Client: The target is a FecR domain-containing protein from Xylophilus, possibly a single domain of it: MTDFAMPPFHKRALKRPAAFAALLALGLALHAGGSQAAEETLRAGTAKLVKGQVQVANDAGERALQPGDGVSAADRVLTGPDGSASLVLRDGTMIVVGPNSRMDLREFTFDSTTYKGNLVVRVVRGTMRMVSGLIRKTRPEAVSIETPTALIGIRGTDFIVEVEPTEEAAK

The starting design is a 77-residue minibinder: MSNLELLKERRFIIKTDYGDIEIIIDEYKEGDEILYKITMKNPKGRTTIYLPEDDIDSSFSFPGSDKTLSLKDLLKQ

Predicted complex (target, then binder):
């Protein structure tokens, strides 16, 4: 049985990693960031796996997302019907954006020495899984999820959010 | 395929300046673990959150309301 992309339910020890719509496997993070060292303070994270149609939009325009691409605060990730993406943020937070989704990285700050930071993610529609990193571990209240219905202060380490805006709100 | 057994369902209405929000909290058993599905509905849409039992300190606040609700407190009702 395939494609139950939905197992937030086994967060303890992650003993049974469940299959998502494409994405549970974290690829090994590359340590070879020398070509991007000067820009890492501006980037929030890196795309690790990308499937199907995935775009990133910001004030400068829109681009197709590819594995290895950086993502920054204020970027909006958009996935098509066959699209999905996994992102790893500089604090170790992992985000999986499912099909037919829009997720806005509203705020990301992270000091790699003190682990202080803030993470605000907005899910406008579709599906997102988050596995929290050092920002939550250090200060759980610094992580929040915005949706059309609510602002959610998540204290957990592995969860799924699904958003279905009304037809009127989606116009 | 694991089976989710629904143990309890709770429903709440939260009034806000922008309309009412219905909150549905479904408590499931899967094997030895407890899982929560929280559905929040208002005129702008529906948000569903899946949380394990360990995360019941999570909180919600709503546009048009000054109140912050914890999942832990909602489960006591």

How does it sit?

Consultant: The structures here are computed rather than measured, so every effect on binding is a prediction. The binder pairs with two target strands through backbone hydrogen bonds. Its R46, T48 and Y50 meet target E164, E162 and I160, while its S59 and S61 meet target G153 and L151. The binder loop between these strands lies against target R155 and G156, and binder T47 hydrogen-bonds to target T147 and T149.

Client: What happens with Y50→F and E53→W?

Consultant: The variant scores level with the starting design, which remains the incumbent. Phenylalanine keeps the strand pairing with target I160 but lacks the hydroxyl for bonding to E162, and stops packing against E162 and P8. Binder loop position 53 has no stable partner either way.

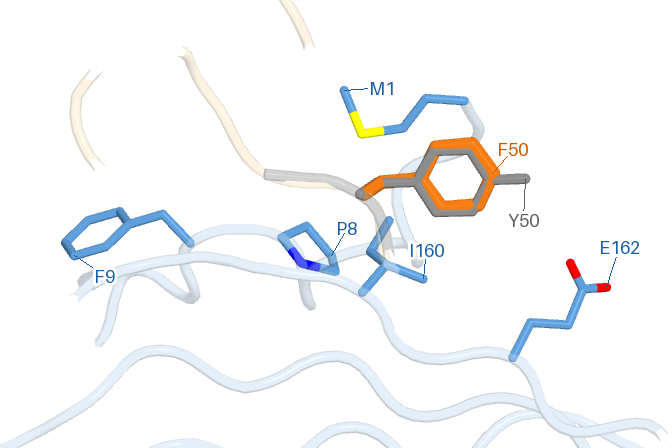
Y50→F near target P8, I160 and E162, with the old side chain gray, the new one orange and target residues blue. The close-ups each come from a single predicted structure, whose polar contacts are dashed; the discussion ignores those that don't recur across predictions.

Client: And L35→F with K44→H?

Consultant: They tie with the incumbent. Binder strand position 35 loses touch with target F9. In the loop, histidine does what lysine does, resting on target P148 and bonding through its backbone to T166.

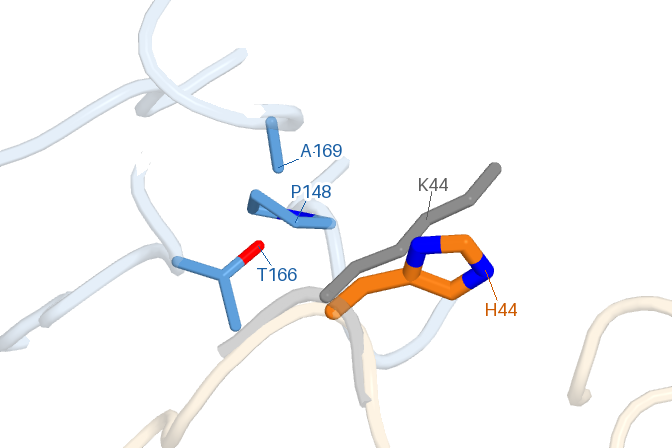
K44→H beside target P148, T166 and A169.

Client: What about Y50→H alone?

Consultant: It scores about the same. Histidine, another ring capable of hydrogen bonding, preserves the bonds to target I160 and E162, though packing against P8 and E162 goes.

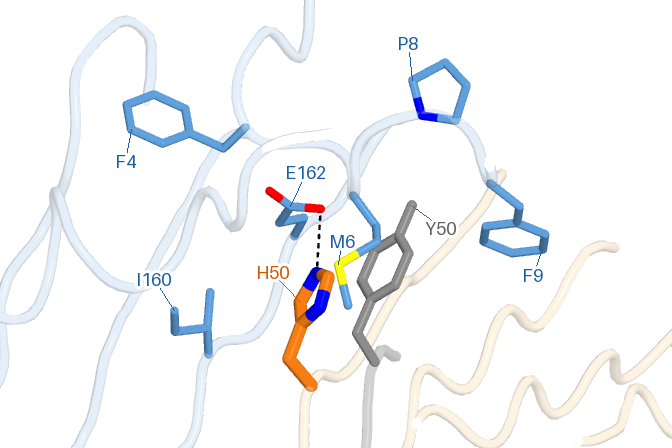
Y50→H with target P8, I160 and E162.

Client: How does D54→Y fare?

Consultant: It comes out even with the incumbent. The loop aspartate has no lasting target contact, and tyrosine only grazes target T157. Neighboring binder D55 gains a hydrogen bond to the T157 backbone, without evident benefit.

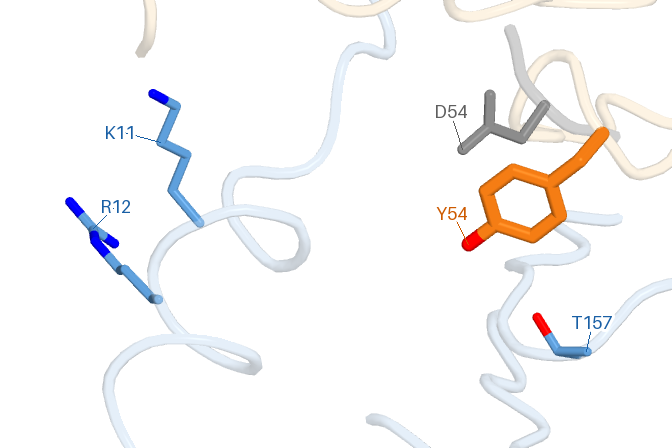
D54→Y near target K11, R12 and T157.

Client: Suppose D54→Y comes with I49→M?

Consultant: That variant also scores level. On the strand, methionine keeps isoleucine's contact with target I152 and reaches F159, but binder L51 loses F159, so this may be merely an exchange. Binder Y54 finds no regular partner.

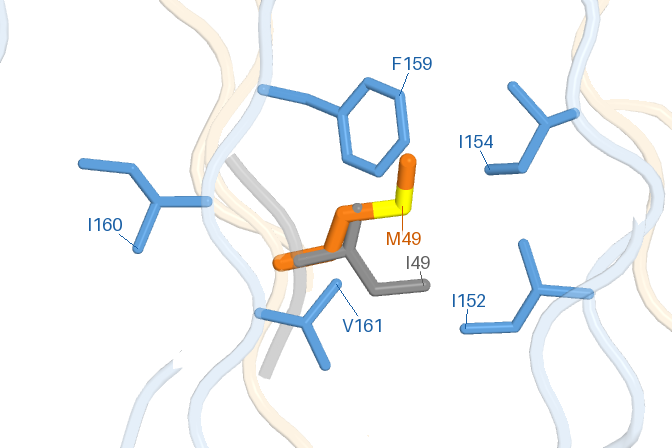
I49→M among target I152, F159 and V161.

Client: What does G45→L do?

Consultant: It scores neither above nor below the incumbent. This strand glycine only skims target T149 and E164 through T166, whereas leucine settles against P148. Other contacts come and go, including the loss of binder L51's packing against target F159.

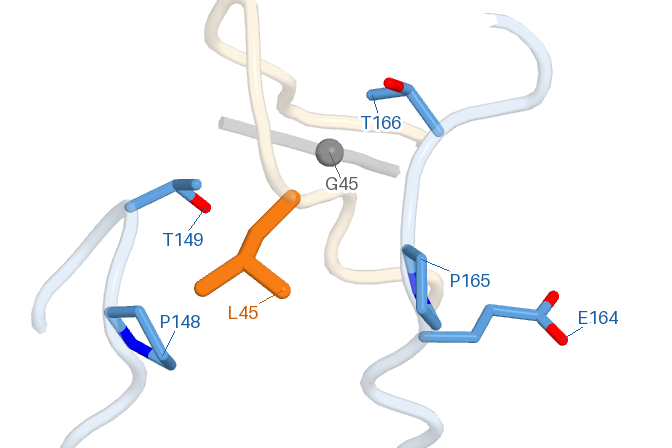
G45→L beside target P148, T149 and P165.

Client: How about T47→Y with D57→E?

Consultant: This variant scores far below the incumbent. Tyrosine lies against target T147, P148 and V163 but forfeits threonine's hydrogen bonds to T147 and T149. The binder shifts, and its M40 leaves target A150 and I152. Binder loop position 57 still touches target R155. A bulky ring in a small polar site is the likelier cause, though neither mutation is tested alone.

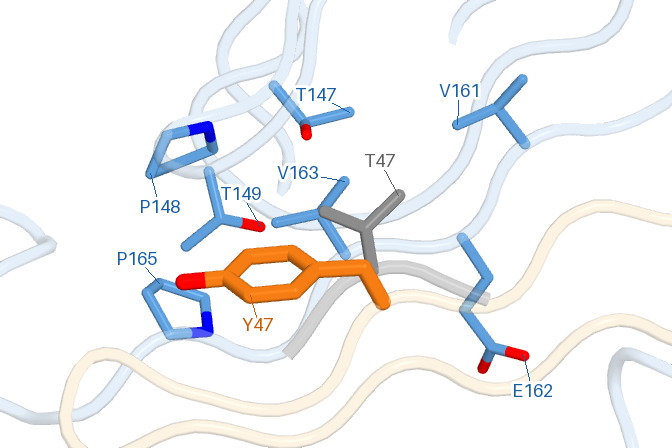
T47→Y among target T147, P148, T149 and V163.

Client: And N42→L with Y50→I?

Consultant: The pair scores below the incumbent. Leucine keeps the strand asparagine's contact with target T149. Isoleucine retains the backbone bond to target I160 and touches M6, but loses tyrosine's side-chain contacts with P8, I160 and E162, and the binder moves. A ring may suit this position better, although either mutation could be responsible.

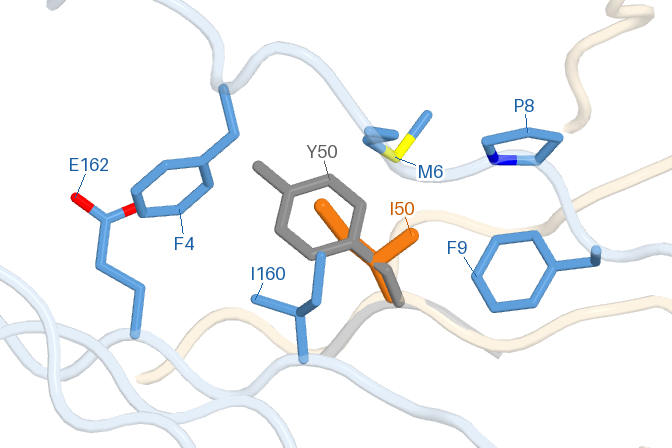
Y50→I near target M6, P8, I160 and E162.

Client: What comes of T48→N and E53→H?

Consultant: The result is a tie. Asparagine keeps the strand's backbone bond to target E162 and adds a side-chain hydrogen bond, perhaps worth little because water competes for such groups. Binder position 53 stays unengaged.

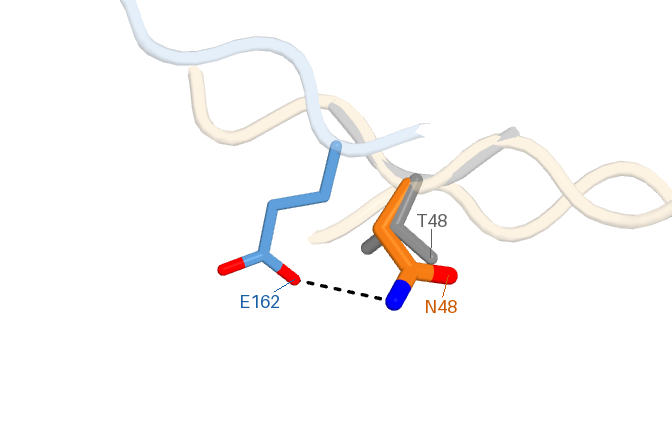
T48→N beside target E162.

Client: What about L35→M and D57→L?

Consultant: They score on a par with the incumbent, still the starting design. Methionine gives up the contact with target F9, while the new loop leucine leans on target R155 as aspartate does. A negative charge there appears dispensable.

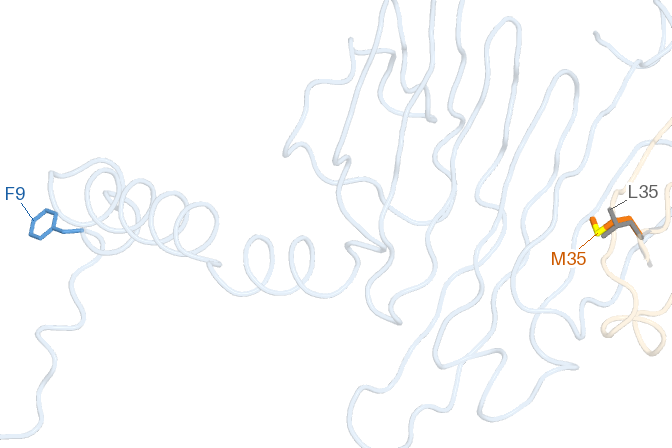
L35→M near target F9.

Client: How do I49→A and I56→R fare?

Consultant: Together they score above the incumbent, and both are carried forward. Alanine only brushes target I152, where isoleucine packs, and binder loop position 56 has no persistent contact before or after. Binder K44 gains a backbone hydrogen bond to target T166, while binder M40 loses target I152. These contacts don't explain the gain, and neither mutation can take sole credit.

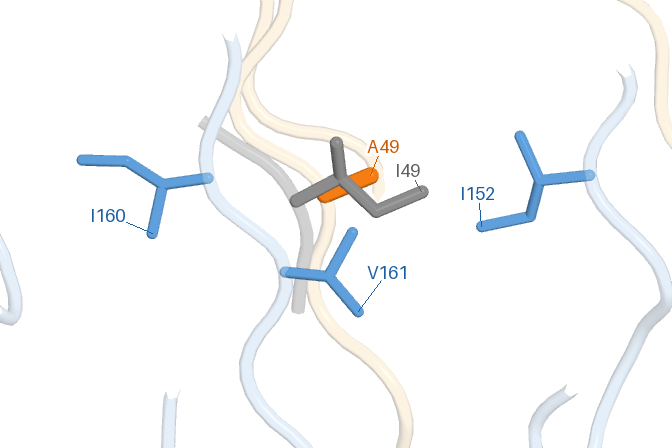
I49→A with target I152, I160 and V161.

Client: On that background, what do G45→M and S59→T do?

Consultant: The variant scores above the incumbent and replaces it. Glycine offers a backbone bond to target T149, whereas flexible methionine spreads across P148, E164 and P165. Threonine keeps serine's strand pairing with target G153. The wider packing might explain why this variant gains where G45→L does not, but the background differs and the two mutations are not separated.

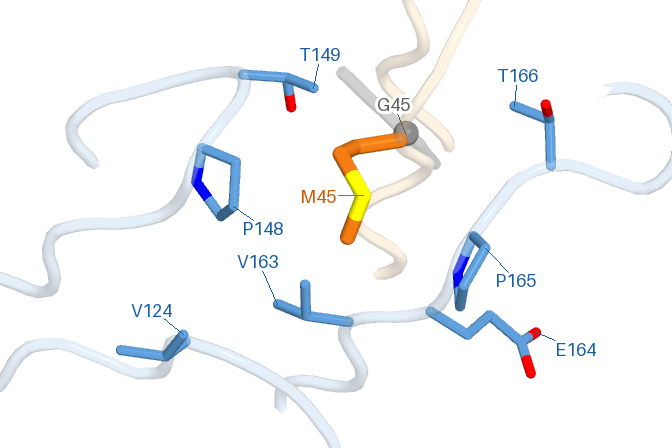
G45→M among target P148, E164 and P165.

Client: And E30→D with F60→D?

Consultant: That combination scores below the incumbent. Binder strand position 30 goes from no stable contact to a glancing one with target F9. At binder strand position 60, phenylalanine covers target I152, while aspartate hardly reaches L151 or I152. Putting a charge beside this hydrophobic surface probably accounts for the loss, though the mutation is not isolated.

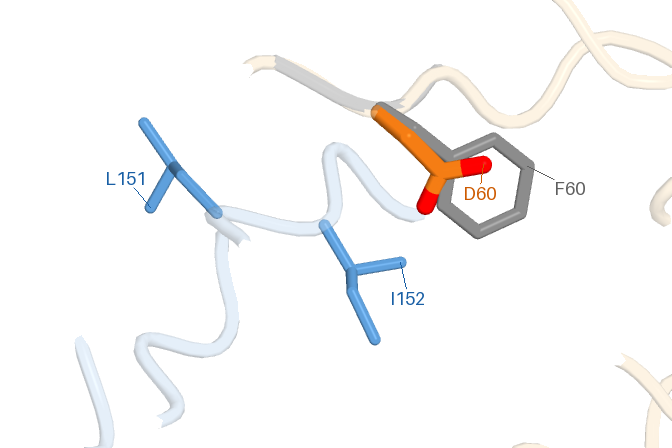
F60→D beside target L151 and I152.

Client: What does D55→H give?

Consultant: It scores above the incumbent and takes its place. The loop aspartate touches target G156 and hydrogen-bonds to the backbone of G156 and T157. Histidine keeps all that, adds a bond to the D158 backbone, and packs against I154 and F159. Its polar ring seems suited to a site where backbone groups lie beside hydrophobic side chains. Nearby binder D54 and S58 also gain hydrogen bonds to the target.

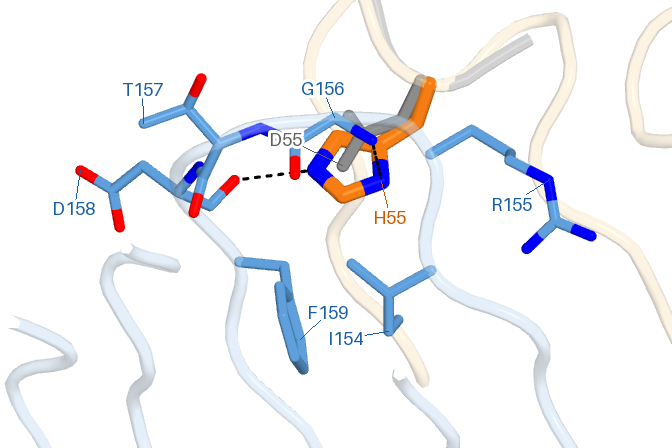
D55→H with target I154 through F159.

Client: How about T47→S with L51→F?

Consultant: They score level, so the incumbent stays. Serine's hydroxyl preserves the bonds to target T147 and T149, but packing against V163 goes. Farther along the strand, phenylalanine extends leucine's contact with target F159 to I152 and I154, with no net gain for the pair.

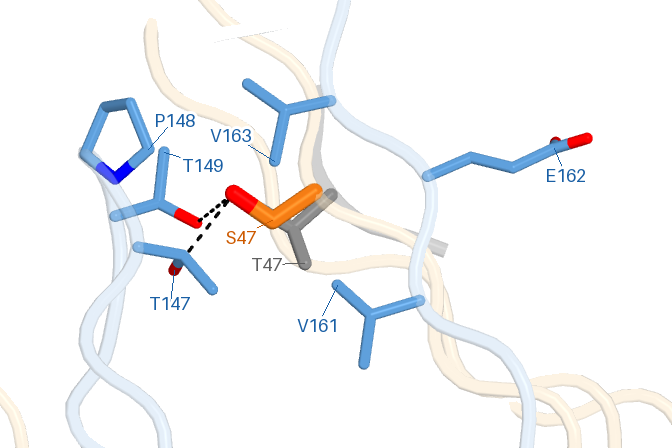
T47→S near target T147, T149 and V163.

Client: Which design is best overall?

Consultant: The one carrying G45→M, I49→A, D55→H, I56→R and S59→T. It scores far above the start, and its interface is predicted with confidence: MSNLELLKERRFIIKTDYGDIEIIIDEYKEGDEILYKITMKNPKMRTTAYLPEDHRDSTFSFPGSDKTLSLKDLLKQ

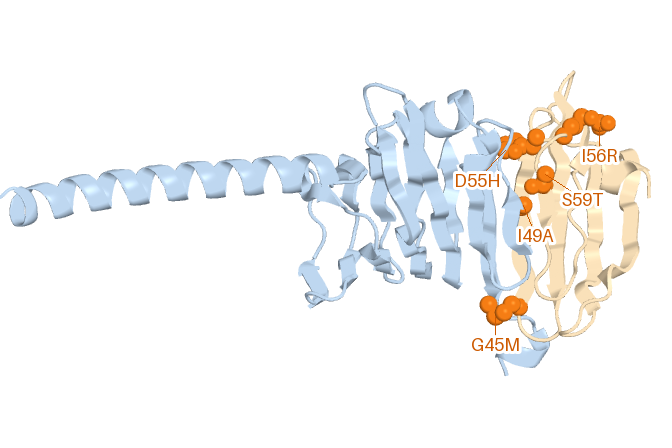
The final complex, with the target pale blue, the binder pale orange and side chains that differ from the start as orange spheres.

Client: So what does this target want from a binder?

Consultant: The predictions favor backbone pairing along two target stretches, I160 to E164 and L151 to G153, through binder positions 46, 48, 50, 59 and 61. The clearest side-chain preference is histidine at binder 55, which combines packing and hydrogen bonding across target I154 to F159.

Other preferences rest partly or wholly on paired mutations. On the binder, they point to a small hydroxyl-bearing residue at 47 for target T147 and T149, an aromatic ring at 50 over target I160, and a hydrophobic residue at 60 over target I152. Methionine at 45 with threonine at 59 is favored as a pair, as is alanine at 49 with arginine at 56.

The predictions argue for avoiding bulk at binder 47, loss of the ring at 50 and an acidic residue at 60. Extra contacts alone are an unreliable guide, since several variants add them without improving predicted binding.